Mutating a minibinder against prefoldin subunit 5

The target is prefoldin subunit 5 from the tapeworm family Taeniidae.

Target sequence: MSGAESVDIATLPLPQIQEIAKQFEQKIQYINASLQQLRMLQGQFASSRDCLKSFNVENKDKSTLIPLTSTLCVPGKLVNPTRVLVDIGTGYFVEMEVEDANKHFTRRIEFIEKQIEKVAPVLAQKTQEHRAIVSVLEAKAKAFMKAQGVKQAS

Starting binder sequence: PSLYEQGMAILAVVVQIWRNLALLKIRLIIGRYRNGEISLEEARREIREVIRAFRERAREFLEEAMG

All structures and effects described here are predictions from computer models, and none has been checked by experiment.

What happens if we mutate binder leucine 3 to asparagine? Leu3, near the start of the first helix, rests against target Phe144.

Result: The mutation is predicted to be beneficial and is carried forward. Asn3 keeps the Phe144 contact and adds target Gln148, perhaps because a polar amide suits this partly exposed edge.

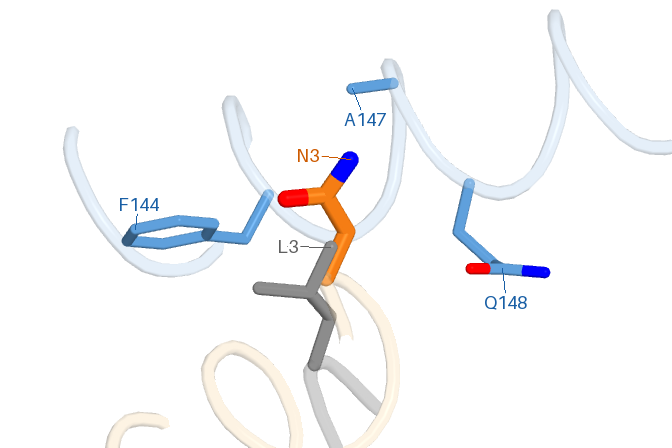
Leucine 3 to asparagine near target Phe144, Ala147 and Gln148, with the old side chain in gray, the new one in orange and target residues in blue. In every panel, a dashed line is a polar contact in that particular model; the discussion ignores those that don't recur across predictions.

What about asparagine 20 to serine, farther along that helix? Binder Asn20 forms a hydrogen bond with target Glu25.

Result: This is predicted to be severely damaging, leaving no reliable binding pose, and Asn20 stays. Serine can form hydrogen bonds too, but may fit this spot less well.

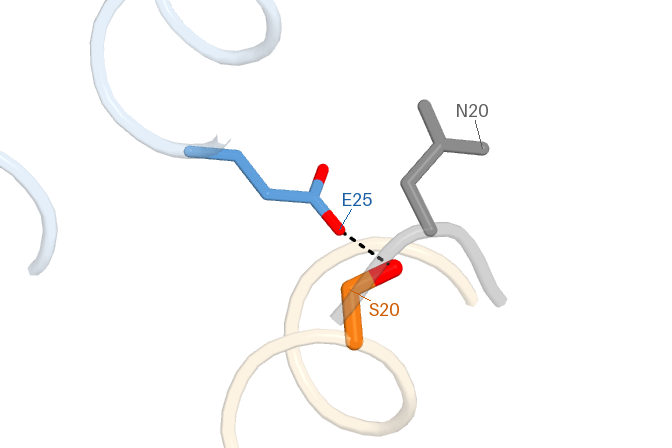
Asparagine 20 to serine, beside target Glu25.

How does alanine 65 to valine fare? Ala65, on the binder's second helix, only grazes target Lys142 and Met145.

Result: Valine is predicted to strengthen binding and joins the best design so far. It packs against target Ala141 and Met145, while binder Leu11 loses those same contacts. The larger hydrophobic side chain probably fills this patch more snugly.

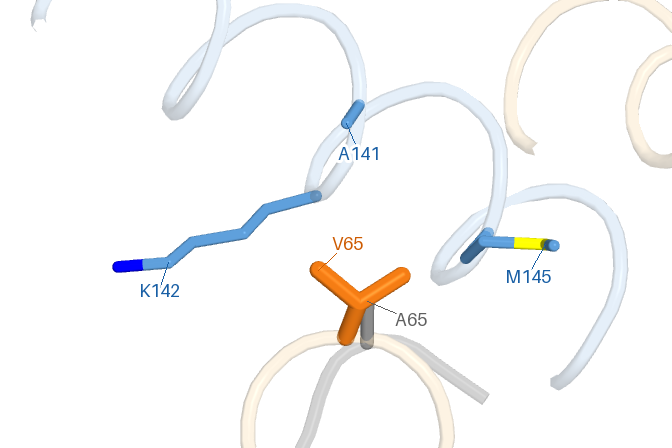
Alanine 65 to valine, with target Ala141, Lys142 and Met145.

Suppose we combine glutamine 16 to leucine with leucine 28 to lysine? Binder Gln16 hydrogen-bonds to target Gln18, while Leu28 lies against target Asn32 and shares a backbone hydrogen bond with Gln36.

Result: The pair is predicted to be highly deleterious and is dropped. Both new residues only brush their partners, and binder Ile17 loses target Val134. New contacts from binder Asn35 to Gln36 and Val65 to Lys142 evidently fail to compensate. Either mutation could be responsible.

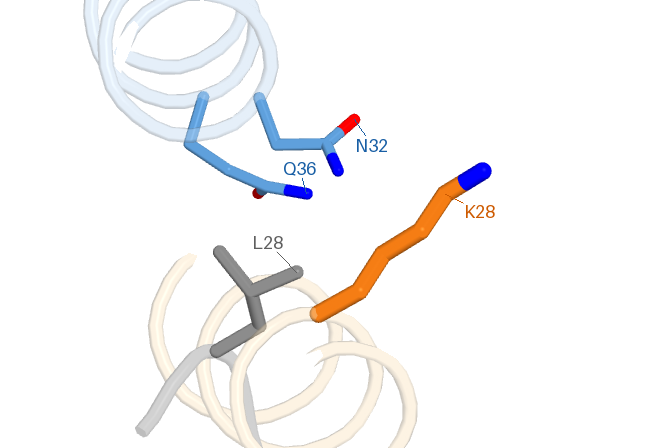
Leucine 28 to lysine, with target Asn32 and Gln36.

What follows from asparagine 20 to leucine together with leucine 24 to phenylalanine? Binder Asn20 bonds to target Glu25, and Leu24 touches target Gln29.

Result: Binding is predicted to weaken sharply, with no dependable pose, so neither is kept. Greasy side chains may suit this polar stretch poorly, or the ring may crowd it; their effects cannot be separated.

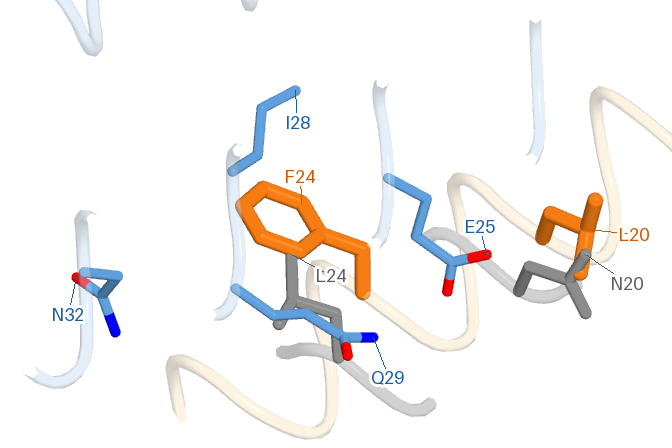
Asparagine 20 to leucine and leucine 24 to phenylalanine, near target Glu25, Ile28, Gln29 and Asn32.

How about isoleucine 17 to glutamine plus glutamate 37 to tyrosine? Binder Ile17 sits against target Ala21 and Val134, while Glu37, in the binder's loop, just reaches target Met40.

Result: This design is predicted to be very harmful and is set aside, its placement on the target now uncertain. An amide between two hydrophobic residues is a plausible cause, though the loop mutation may contribute.

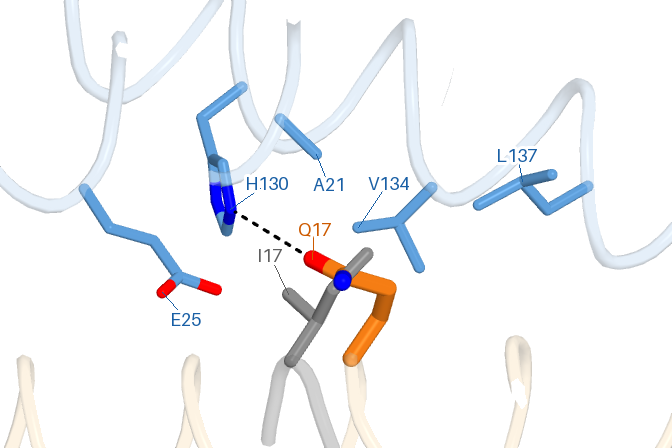
Isoleucine 17 to glutamine, among target Ala21, Glu25, His130, Val134 and Leu137.

What does asparagine 35 to isoleucine do? Asn35 ends the binder's first helix and leans on target Met40.

Result: The predicted effect is neutral, and Asn35 remains. Ile35 touches the same methionine, so extra hydrophobicity seems to earn little at this edge.

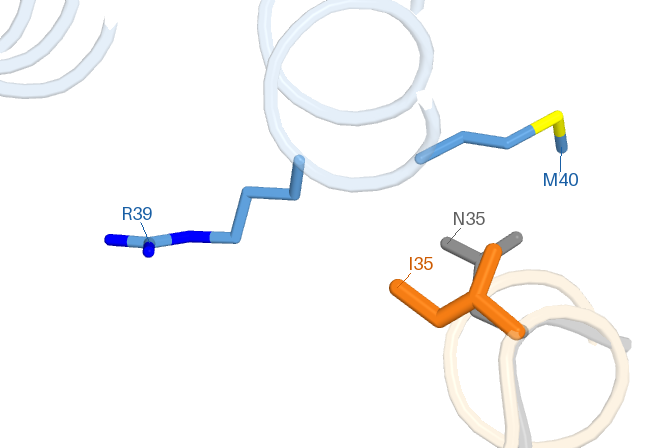
Asparagine 35 to isoleucine near target Arg39 and Met40, with the old binder laid onto the new pose.

What if isoleucine 10 to leucine accompanies leucine 21 to valine? Binder Ile10 nestles among target Leu14, Leu137, Lys140, Ala141 and Phe144, and Leu21 meets target His130.

Result: Together they are predicted to be strongly damaging and are discarded, as no convincing pose emerges. Both preserve hydrophobicity, which suggests that shape matters: leucine branches differently from isoleucine, and valine may fall short of His130. Which matters more is unresolved.

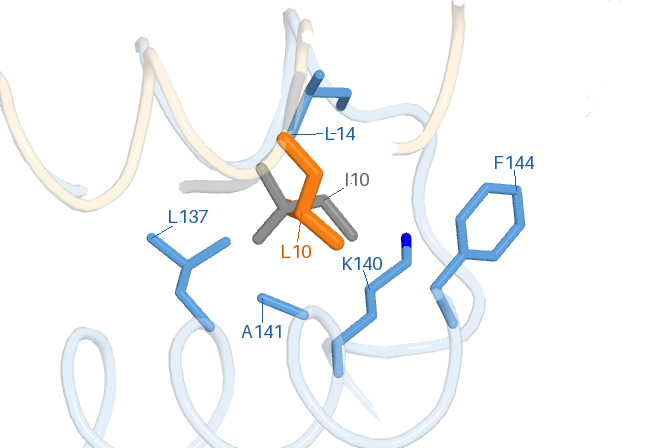
Isoleucine 10 to leucine, among target Leu14, Leu137, Lys140, Ala141 and Phe144.

What should we expect from asparagine 20 to glutamine? The amide of binder Asn20 is hydrogen-bonded to target Glu25.

Result: Glutamine is predicted to weaken binding greatly, giving no trustworthy pose, and is not adopted. It offers the same amide one carbon farther out. Since serine also fares badly, asparagine's size and geometry appear to count for more than polarity alone.

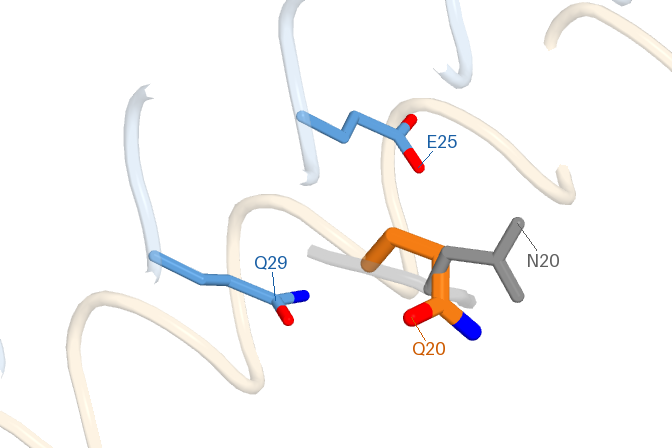
Asparagine 20 to glutamine, with target Glu25 and Gln29.

Where do isoleucine 10 to tyrosine and leucine 24 to glutamate take us? Binder Ile10 occupies the pocket bounded by target Leu14, Leu137, Lys140, Ala141 and Phe144, and Leu24 rests on target Gln29.

Result: The combination is predicted to be advantageous and becomes the best design so far. Tyr10 keeps the same neighbors and may fill the pocket more fully. Glu24 retains Gln29 and adds a hydrogen bond to target Asn32, as suits a polar surface. Neither can be credited alone. Binder Asn20 loses its bond to target Glu25, so that bond is apparently dispensable here.

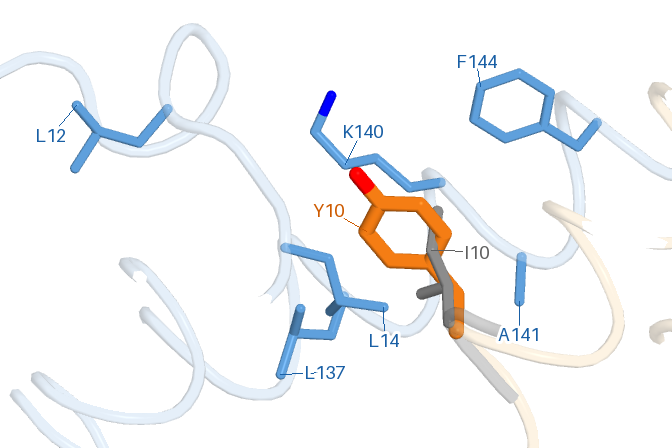
Isoleucine 10 to tyrosine, with target Leu12, Leu14, Leu137, Lys140, Ala141 and Phe144.

What comes of glycine 7 to alanine? Binder Gly7 makes only glancing contact with target Ala141, Phe144 and Met145.

Result: Alanine is predicted to be tolerated without benefit, so Gly7 stays. The added methyl meets Phe144 and Met145, but binder Met8 loses Met145, possibly canceling any gain.

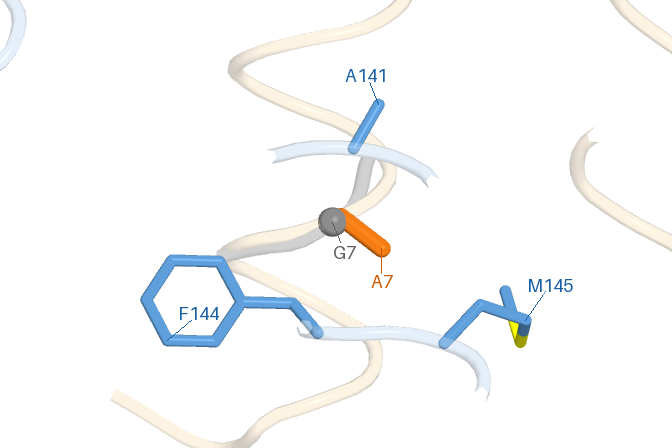
Glycine 7 to alanine, facing target Ala141, Phe144 and Met145.

And asparagine 3 to proline with tyrosine 4 to arginine? Binder Asn3 touches target Phe144 and Gln148. Tyr4 lies against target Met145 and Gln148, with a backbone hydrogen bond to the latter.

Result: The pair is predicted to be harmless but no better, and is not retained. Pro3 additionally reaches target Ala147 and Lys151, while Arg4 preserves the tyrosine's contacts, presumably through its long stem and backbone. Elsewhere, binder Asn20 regains its bond to Glu25 and Met8 loses Met145.

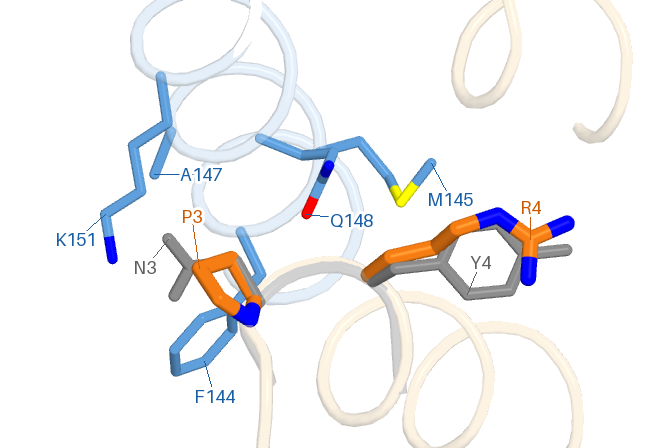
Asparagine 3 to proline and tyrosine 4 to arginine, along target Phe144, Met145, Ala147, Gln148 and Lys151.

How does the interface respond to valine 13 to leucine? Binder Val13 contacts target Leu14 and Gln18.

Result: Predicted binding is about the same, and Val13 stays. Leu13 keeps Gln18 but exchanges Leu14 for target Leu137, apparently an even trade of hydrophobic partners.

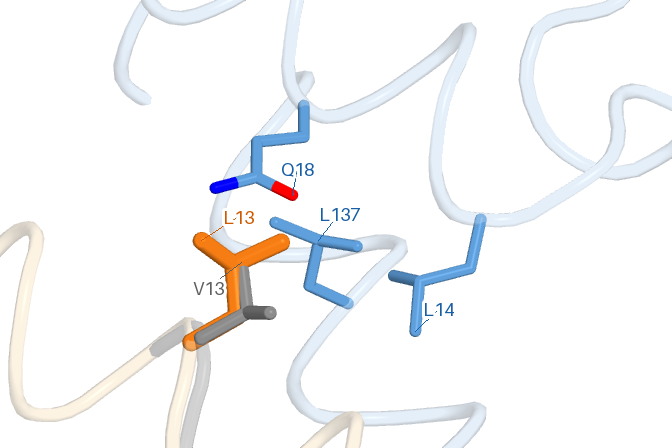
Valine 13 to leucine, with target Leu14, Gln18 and Leu137.

What would asparagine 35 to tyrosine change? Binder Asn35 still rests on target Met40.

Result: This mutation is predicted to be neutral and is left behind. The ring touches target Gln36 as well as Met40, yet, as with isoleucine, this peripheral site seems largely indifferent to the side chain.

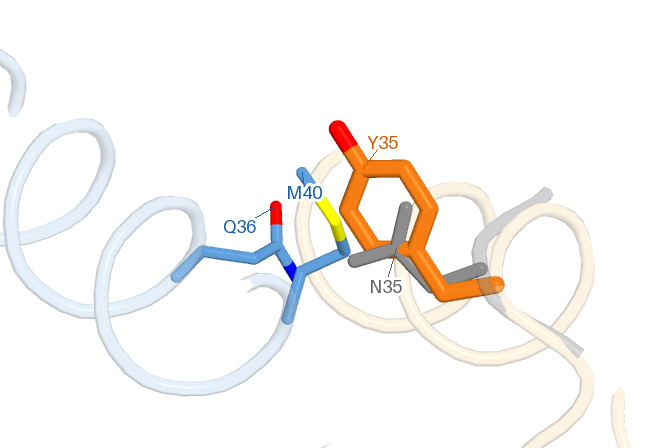
Asparagine 35 to tyrosine, beside target Gln36 and Met40.

What about phenylalanine 61 to isoleucine? Phe61, on the binder's second helix, lies against target Glu138 and Lys142.

Result: The mutation is predicted to be highly deleterious, with no reliable pose, so Phe61 is kept. A broad ring can cover the carbon stems of charged side chains and may also brace the binder's helices. The smaller, branched isoleucine probably does this less well.

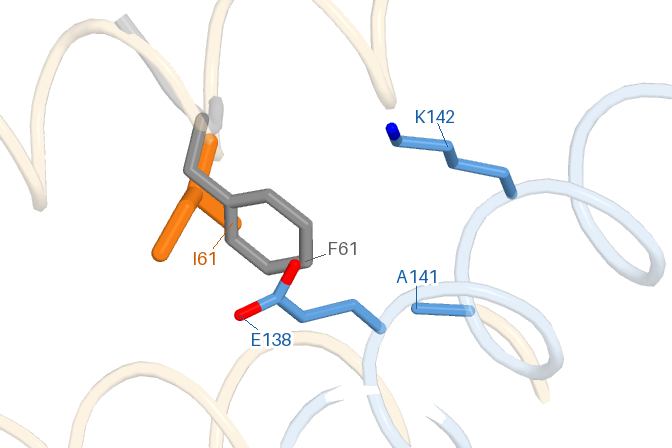
Phenylalanine 61 to isoleucine near target Glu138, Ala141 and Lys142, with the variant laid onto the earlier design's pose.

How does asparagine 3 to proline behave on its own? Binder Asn3 contacts target Phe144 and Gln148.

Result: Proline is predicted to be tolerated, with no advantage, and Asn3 remains. Pro3 keeps both contacts and adds target Ala147. Its rigid ring is likely accommodated because it sits in the helix's first turn, where no backbone NH bond is needed.

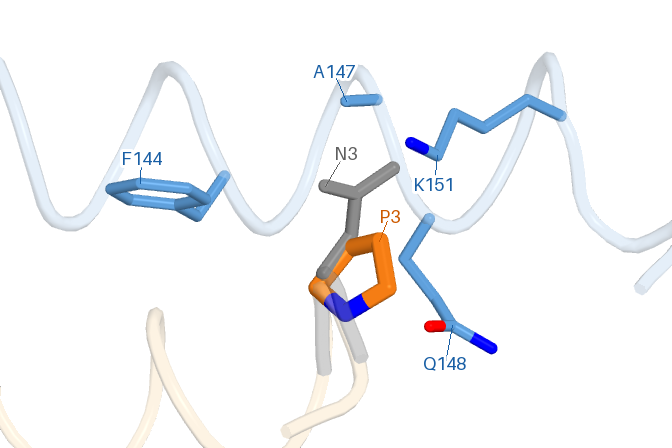
Asparagine 3 to proline, with target Phe144, Ala147, Gln148 and Lys151.

What happens with glycine 7 to tryptophan and asparagine 35 to tryptophan? Binder Gly7 skims target Ala141, Phe144 and Met145, while Asn35 touches target Met40.

Result: A large weakening of binding is predicted, no credible pose is found, and both are dropped. Position 35 has already accepted an aromatic ring, so crowding at position 7, which faces the target helix closely, is the likelier explanation, though neither mutation is tried alone.

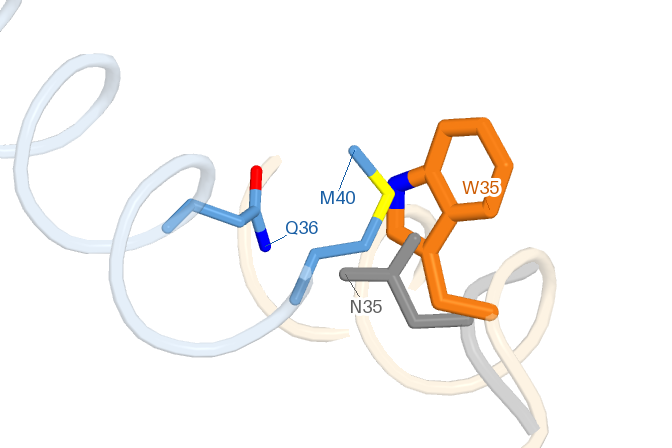
Asparagine 35 to tryptophan near target Gln36 and Met40, with the variant laid onto the earlier design's pose.

What of tyrosine 4 to glutamine alongside tryptophan 18 to leucine? Binder Tyr4 touches target Met145 and Gln148, sharing a backbone hydrogen bond with the latter, and Trp18 covers target Val134 and Glu138.

Result: The design is predicted to be neutral and is not carried forward. Gln4 keeps its interactions with Gln148 but loses Met145, and Leu18 makes no lasting target contact. Binder Met8 and Ile17 also lose Met145 and Val134, respectively. The contacts do not explain why these losses cost so little.

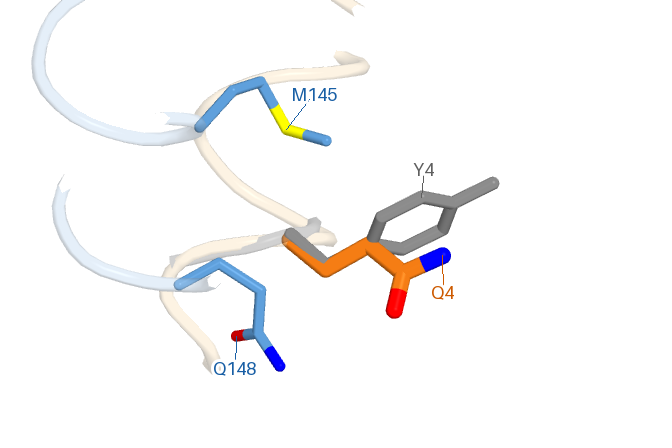
Tyrosine 4 to glutamine, with target Met145 and Gln148.

The best design overall combines leucine 3 to asparagine, isoleucine 10 to tyrosine, leucine 24 to glutamate and alanine 65 to valine. It is predicted to bind far better than the starting binder, with a confidently modelled interface.

Final binder sequence: PSNYEQGMAYLAVVVQIWRNLALEKIRLIIGRYRNGEISLEEARREIREVIRAFRERAREFLEEVMG

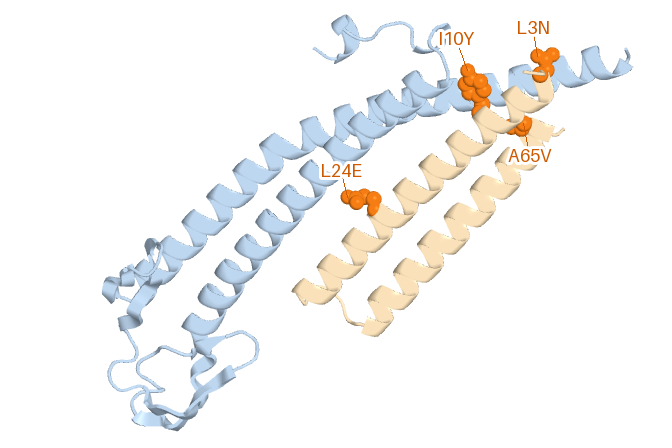
The final complex, with the target in pale blue, the binder in pale orange and side chains that differ from the start as orange spheres.

What, then, does this target want? The predictions favor close hydrophobic packing along target Val134, Leu137, Ala141, Phe144 and Met145. Binder Tyr10 occupies the main pocket, with Val14 and Ile17 continuing the stripe. From the second helix, they favor valine at 65 and an aromatic ring at 61, while binder Arg57 and Glu64 form salt bridges with target Glu138 and Lys142.

Opposite the target's polar stretch from Glu25 to Asn32, the predictions favor asparagine at binder position 20 and, as introduced together with Tyr10, glutamate at 24. At position 3, asparagine or proline is preferred to leucine. Binder positions 4, 13, 18 and 35 accept some variety without gain.

The predictions argue most directly against serine or glutamine at binder position 20 and isoleucine at 61. With less certainty, since the evidence comes from paired mutations, they favor keeping position 7 small, position 17 hydrophobic, Gln16 in place, and leucines at 21 and 28.